# Substitutions in a minibinder against a Faecalibacillus DUF3846 domain-containing protein

Target sequence: MKILIKHPETKPEELEILKLDLQNLSALLECWDIEVIKRPPFDELDIIILADGDGKLRDKQYNFEMWHGGIDKTVLVGTVLFVGINKQDQWIGLSNEQINFVKESFK

Starting binder sequence: GASREEIEAAVRQAVERARERLAASDDSERLLLMFFELSDGTWVQVDVRVTRDEVEVEPSEPFPLQ

Structure prediction before any mutation:
């Protein structure tokens, strides 16, 4: 299945992964405590963002930020993952349409 | 429908915010995905990448949200 990995100062890259389990995702994010970020427009497209829940405490490098309504900011640091989610709240691979949407946001 | 003026105002705000964020940091770059609700209830996404040398900005087409 495919997901997207985005490192600071790089564009999102496609990553083929055999299984979406906590051990694999924690290794990719270089963290133990995974934060799940569900924000528009990504969550309306069944895309969630995964990040290091302790990344700011560990002073990880700035990646990007999202702003809603001009004042509500979400700052992401360190490596992040873009992953699909189904109606059962299970983490799944991204479709081609979802991949294209994320890549367009960072092109 | 959403007016051209509203989208242009969103773009100006996004660029201004991106420059403020870069200036307040030691980073070489800031990437902002900014989401604005327009008067007709649709949304626009304005993506900004700012560095010391350049500003890249791209508004989306307006889209509905729930």
């Amino acid at each position: 299945m495919k997901i997207l990995i985005k490192h600071p100062e790089t564009k999102p890259e496609e990553l083929e992964i055999l299984k979406l389990d906590l051990q694999n995702l924690s290794a990719l994010l270089e963290c133990w405590d995974i934060e799940v970020i569900k924000r528009p427009p990504f969550d309306e497209l069944d895309i969630i963002i995964l990040a290091d829940g302790d990344g700011k405490l560990r002073d990880k490098q700035y990646n990007f930020e999202m702003w809603h309504g001009g004042i509500d900011k979400t700052v992401l640091v360190g490596t992040v993952l873009f992953v699909g989610i189904n109606k059962q709240d299970q983490w799944i691979g991204l479709s081609n349409e979802q991949i294209n949407f994320v890549k367009e946001s960072f092109k | 429908g959403a007016s051209r003026e509203e989208i242009e105002a969103a773009v100006r705000q996004a660029v201004e915010r991106a420059r403020e964020r870069l200036a307040a940091s030691d980073d070489s770059e800031r990437l902002l995905l900014m989401f604005f609700e327009l008067s007709d209830g649709t949304w626009v996404q304005v993506d900004v990448r700012v560095t010391r040398d350049e500003v890249e900005v791209e508004p989306s087409e307006p889209f509905p949200l729930q």

All structures and outcomes described here are unverified predictions from a structural model, not measurements.

## L31M/Q45Y

L31M/Q45Y was predicted to be strongly unfavorable for binding. Binder L31 had packed against target F64 and F106 and made backbone hydrogen bonds to target Y62 and E65, while binder Q45 hydrogen-bonded to target S105. The variant could not be placed reliably on the target, so neither substitution could be singled out. The starting design remained the parent sequence.

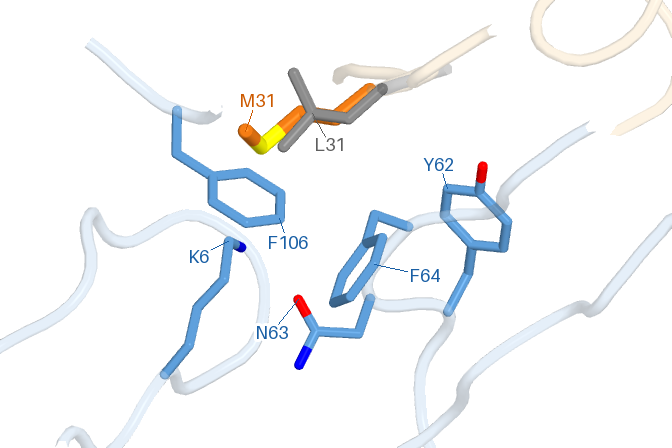
L31M near target Y62, F64 and F106, with the old side chain gray, the new one orange and target residues blue. In every panel, a dashed line is a polar contact in that particular model; the text counts only contacts that most of the models share.

## R21H/F36Q/F63Y

This variant was predicted to bind far more weakly than the parent sequence. In the binder's helix, R21 had formed a salt bridge with target E65 and packed against target W67 and K73; the shorter histidine held no steady contact. Binder Q36, like F36, only grazed the target, and loop residue 63 shifted from target P41 to F101. Any of these changes could have contributed.

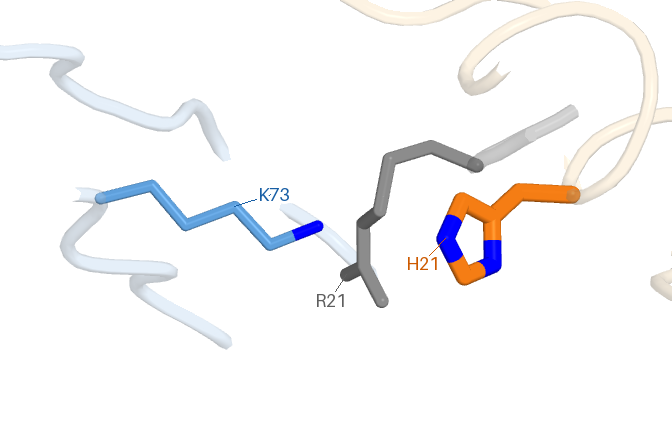
R21H near target K73, with the old binder overlaid on the new pose.

## E29D/R30L

E29D/R30L was a predicted gain for binding and became the parent sequence. Binder loop residue 29 only skimmed target Y62 in either form. At position 30, in the first strand, leucine still packed against Y62 but gave up arginine's salt bridge to target E65. A nonpolar side chain may suit that aromatic ring, although binder F36 and Q45 also gained contacts and the substitutions were not separated.

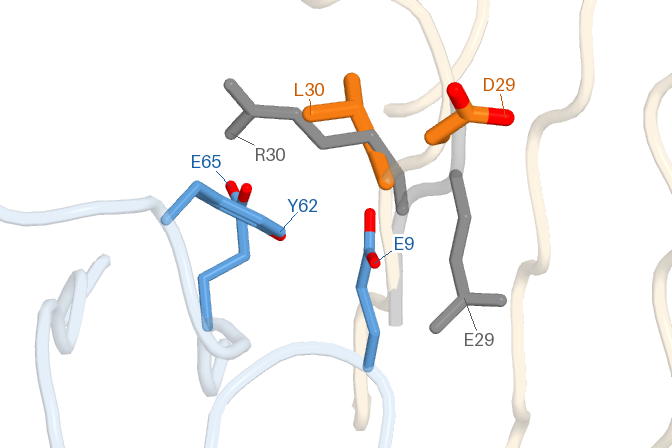
R30L and E29D with target E9, Y62 and E65.

## L30R/M34G

L30R/M34G was modelled as unfavorable for binding. The restored binder arginine packed against target Y62 without recovering its salt bridge. Glycine at binder position 34 lost most of methionine's contact with target W67, and neighboring F35 lost its backbone hydrogen bond to target G69. Glycine's flexibility may have loosened the strand.

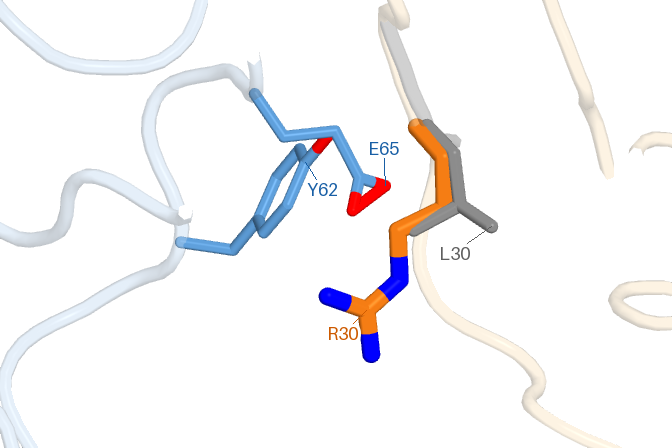
L30R beside target Y62 and E65.

## F35R

Against the parent sequence, F35R was expected to bind much more weakly. Binder F35 had nestled among target P41, F42, M66 and H68, its backbone hydrogen-bonded to target W67 and G69. The variant adopted a different pose, with the arginine against target L22, S26 and W32. The original, largely nonpolar pocket probably could not accommodate a charge.

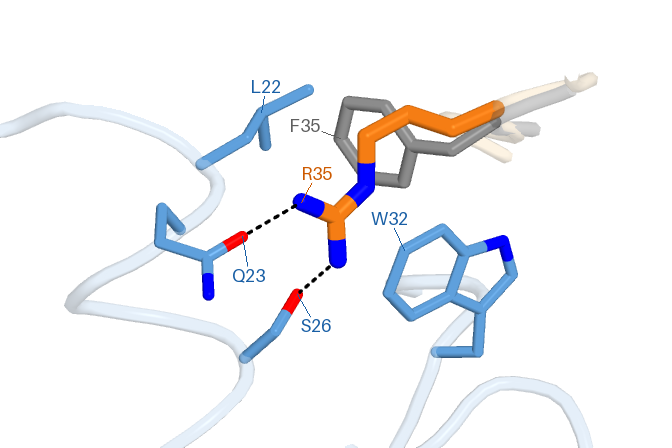
F35R near target L22, S26 and W32, with the old binder overlaid on the new pose.

## M34F

M34F was a computed gain for binding and was carried forward. Both side chains at this binder position packed against target W67, so the partner did not change. A flat, rigid phenyl ring plausibly fitted the tryptophan better than flexible methionine did.

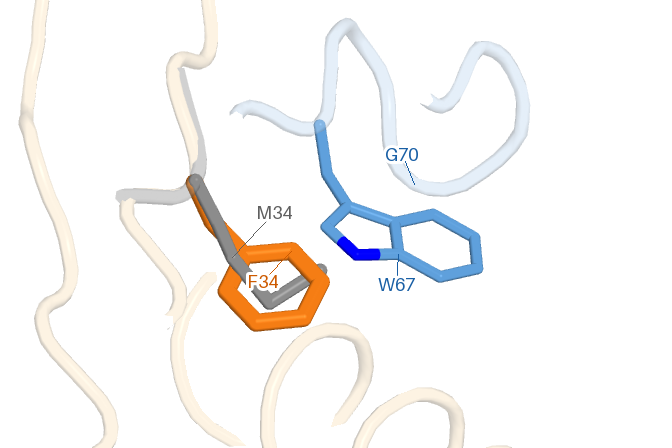
M34F beside target W67 and G70.

## D47N

D47N was predicted to be neutral for binding. In the binder's second strand, D47 had scarcely reached target S105, whereas asparagine hydrogen-bonded to its backbone. Binder R49 also gained a hydrogen bond to the backbone of target F106. Such bonds may do little more than replace bonds to water. The parent sequence was kept.

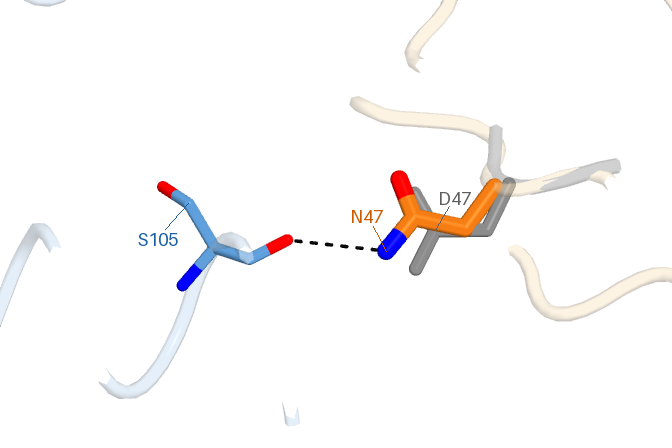
D47N beside target S105.

## L32F/D47E

The L32F/D47E variant was predicted to bind far more weakly than its parent. Binder L32 had lain against target E65 and W67, but phenylalanine met target Y62 instead, perhaps because the ring did not fit leucine's space. Binder E47 made no lasting contact, and binder R49 lost a hydrogen bond to the backbone of target K107.

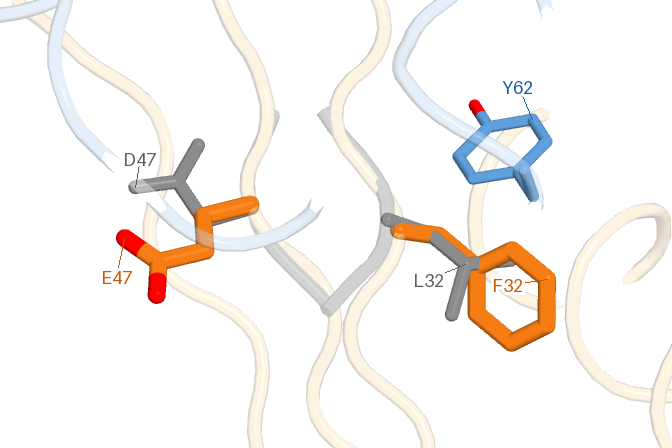
L32F and D47E with target Y62, the old binder overlaid on the new pose.

## W43Q

W43Q was a predicted loss for binding. Binder W43, in the second strand, had packed against target P40, while glutamine only brushed target P40, P41 and E44. Proline rings pack well against aromatic faces, which probably explains why the smaller, polar side chain was a poor replacement.

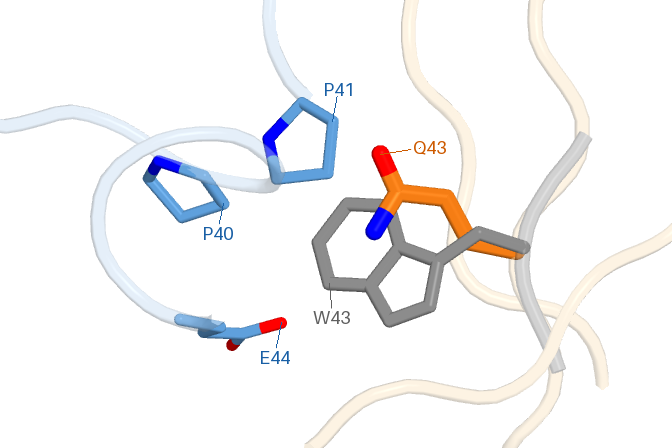
W43Q near target P40, P41 and E44.

## L32I/F36D

L32I/F36D was computed to be highly unfavorable for binding. Binder I32 kept leucine's contacts with target E65 and W67, but aspartate at binder position 36 largely lost phenylalanine's packing against target G69. Exchanging a ring for a charge is a plausible cause, though isoleucine's different branching could also have mattered.

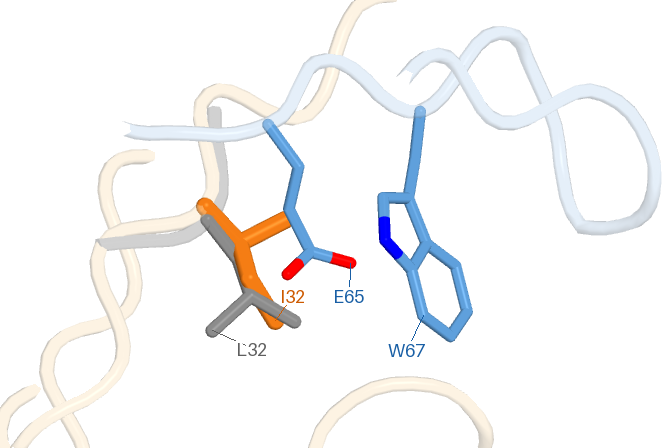
L32I beside target E65 and W67.

## L30V/F35Q/Q45T

Compared with the parent sequence, this variant was expected to bind much more weakly. No dependable pose emerged. The substitutions shortened the binder side chains facing target Y62 and S105 and made the one facing target F42 and M66 polar. The result agreed with F35R without isolating position 35.

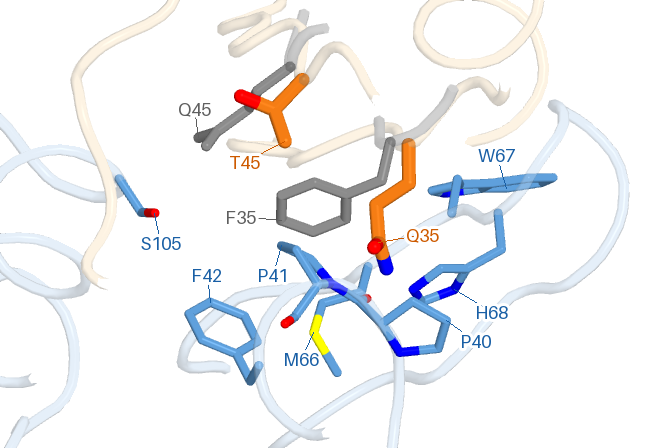
F35Q and Q45T near target P41, F42, M66 and S105, with the variant overlaid on the earlier design's pose.

## L31Y

L31Y was a large predicted loss for binding. The binder tyrosine retained leucine's backbone hydrogen bonds and its packing against target F64 and F106, so its own contacts did not explain the result. Elsewhere, binder R17 left target W67 and binder L65 left target L45, hinting that the bulkier side chain disturbed the overall fit.

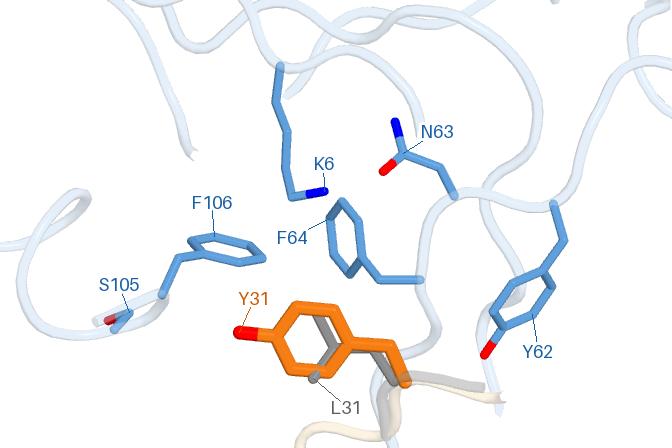
L31Y among target K6, Y62, F64 and F106.

## R17I/D29E/D47N

R17I/D29E/D47N was predicted to be favorable for binding and became the parent sequence. In the binder's helix, I17 still packed against target W67 and G70, though without arginine's hydrogen bond to the G70 backbone. Restoring binder E29 removed a close approach of like charges with target E9, and binder N47 again bonded to the backbone of target S105.

Since D47N alone had been neutral, nonpolar packing at position 17 or reduced repulsion at 29 seemed the likelier explanations. Binder D27 also gained contact with target Y62, and binder E58 formed a salt bridge with target K107.

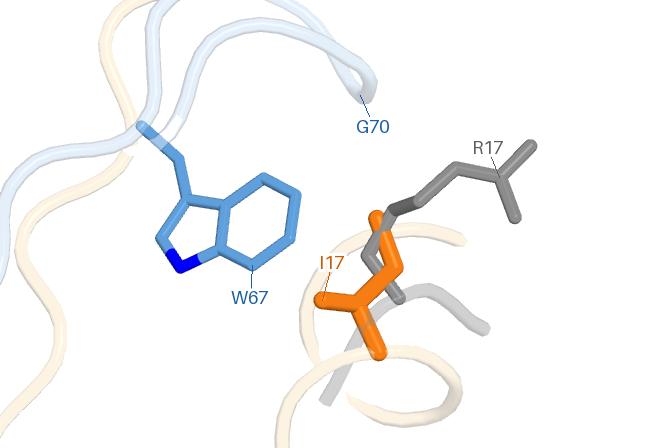
R17I beside target W67 and G70.

## L30S/L65R

The L30S/L65R variant was modelled as a far weaker binder than its parent. Binder S30 still touched target Y62, but offered less nonpolar surface. In the binder's tail, R65 traded leucine's packing against target P41 and E44 for a salt bridge with E44. That exposed charge pair apparently could not offset the changes, which included binder D27 leaving Y62.

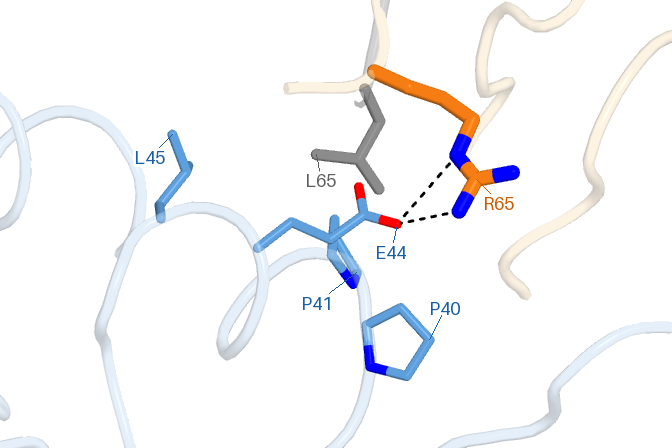
L65R near target P41, E44 and L45.

## L33M/F34I/L65I

L33M/F34I/L65I was a computed loss for binding. Binder M33 kept the backbone hydrogen bonds to target E65 and W67 and reached target F64 and S105 as well as F106, but binder L31 lost contact with F106. Binder I34 and I65 kept the same partners. Removing the ring at position 34 may have contributed, given the M34F result.

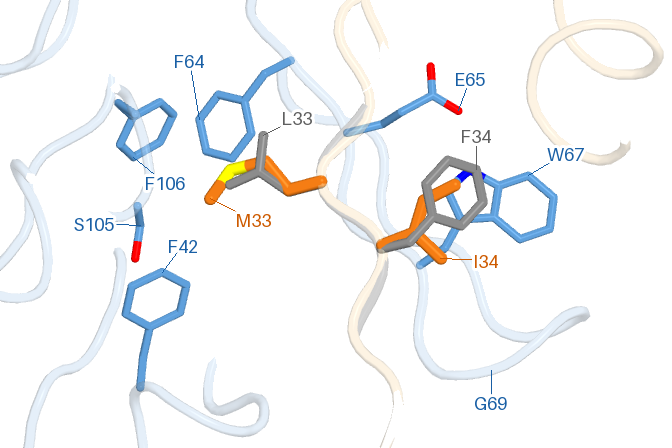
L33M and F34I near target F64, W67, S105 and F106.

## Q66N

Q66N was predicted to be neutral for binding and was not retained. The binder's terminal residue made only glancing contact with target E44 in either form. The salt bridge between binder E58 and target K107 disappeared at no evident cost.

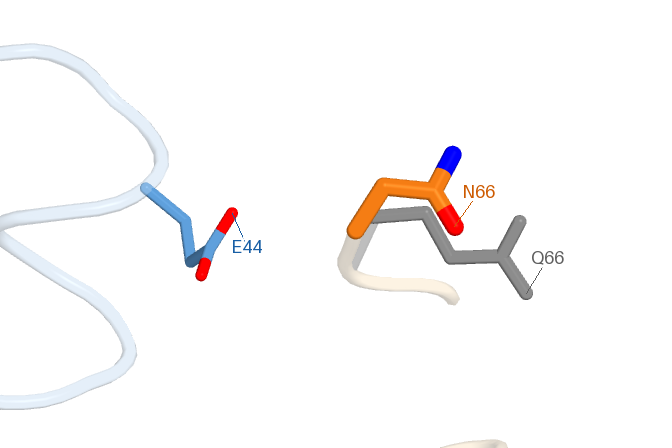
Q66N near target E44.

## D27W/L30I/F34Q

Relative to the parent sequence, D27W/L30I/F34Q was expected to bind far more weakly. Binder residues 27 and 30 still packed against target Y62, and residue 34 against target W67, so the contacts alone gave no explanation. Losing aromatic packing on W67 or crowding Y62 were both possibilities.

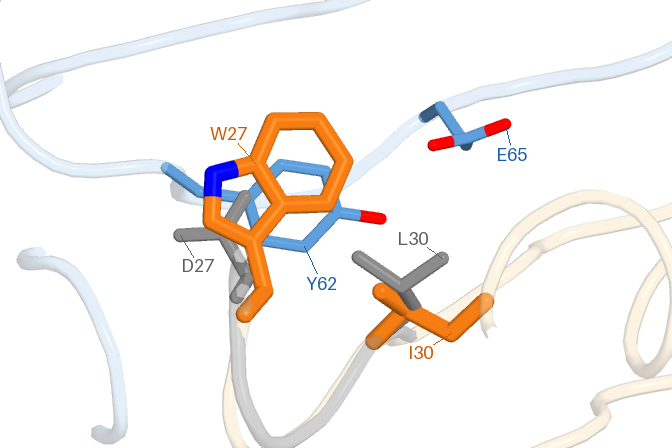
D27W and L30I near target Y62 and E65.

## D27F/Q45H

D27F/Q45H was a predicted loss for binding. Binder F27 stayed against target Y62. Binder H45 still touched target S105 but lost glutamine's hydrogen bonds to its side chain and backbone, perhaps because a rigid ring could not reproduce the amide's geometry. An effect of F27 could not be excluded.

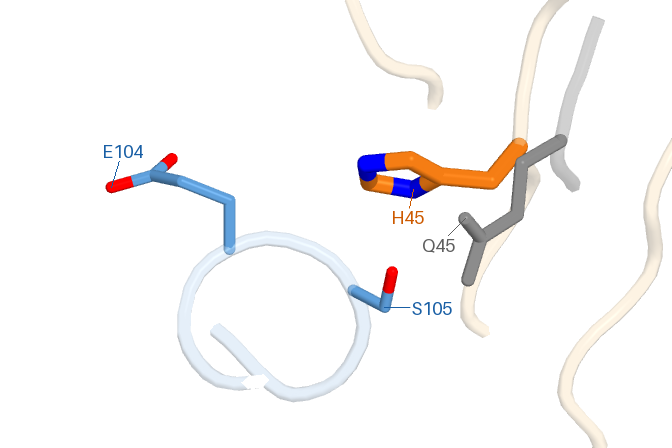
Q45H beside target E104 and S105.

## Q66S

Q66S was computed to be neutral for binding and was not carried forward. The binder serine, like glutamine, hardly met target E44. The salt bridge from binder E58 to target K107 again vanished, suggesting that it contributed little.

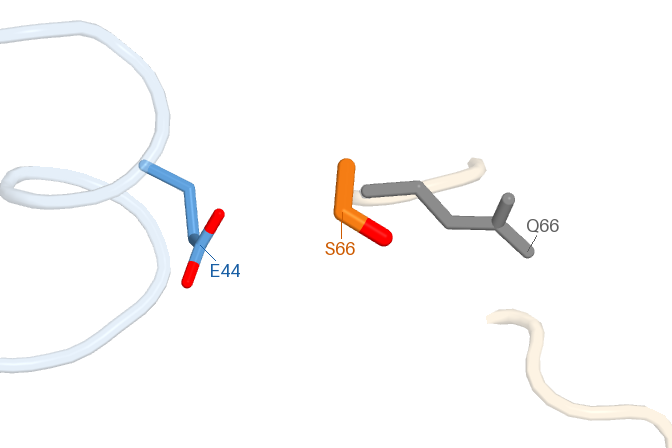
Q66S near target E44.

## The best design and what the target favors

The best design came from the R17I/D29E/D47N variant. It differed from the start by R17I/R30L/M34F/D47N, had a confidently modelled interface, and was predicted to bind far more tightly.

Best binder sequence: GASREEIEAAVRQAVEIARERLAASDDSELLLLFFFELSDGTWVQVNVRVTRDEVEVEPSEPFPLQ

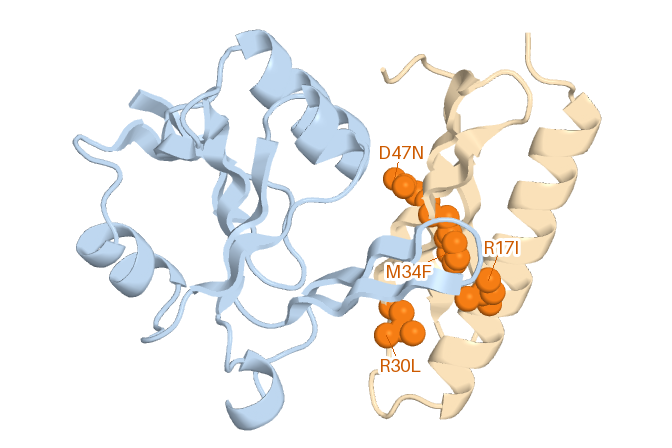
The whole final complex, with the target pale blue, the binder pale orange and side chains that differ from the start as orange spheres.

The predictions favor a binder strand that pairs with the target's strand through backbone hydrogen bonds from binder positions 31, 33 and 35. They favor leucine at 31 against target F64 and F106, and phenylalanine at 35 against target P41, F42, M66 and H68. Single substitutions also support aromatic rings at binder position 34, on target W67, and at 43, on target P40.

With less certainty, because these positions changed only in combination, the predictions favor binder leucines at 30, 32, 33 and 65, isoleucine at 17 and phenylalanine at 36 for nonpolar packing. The same caution applies to keeping binder R21 opposite target E65 and binder Q45 opposite target S105.

The changes to avoid are tyrosine at binder position 31, charge at 35, and small or polar replacements for the aromatic rings. Binder position 66 appears tolerant, and an added hydrogen bond or salt bridge did not by itself mean tighter predicted binding.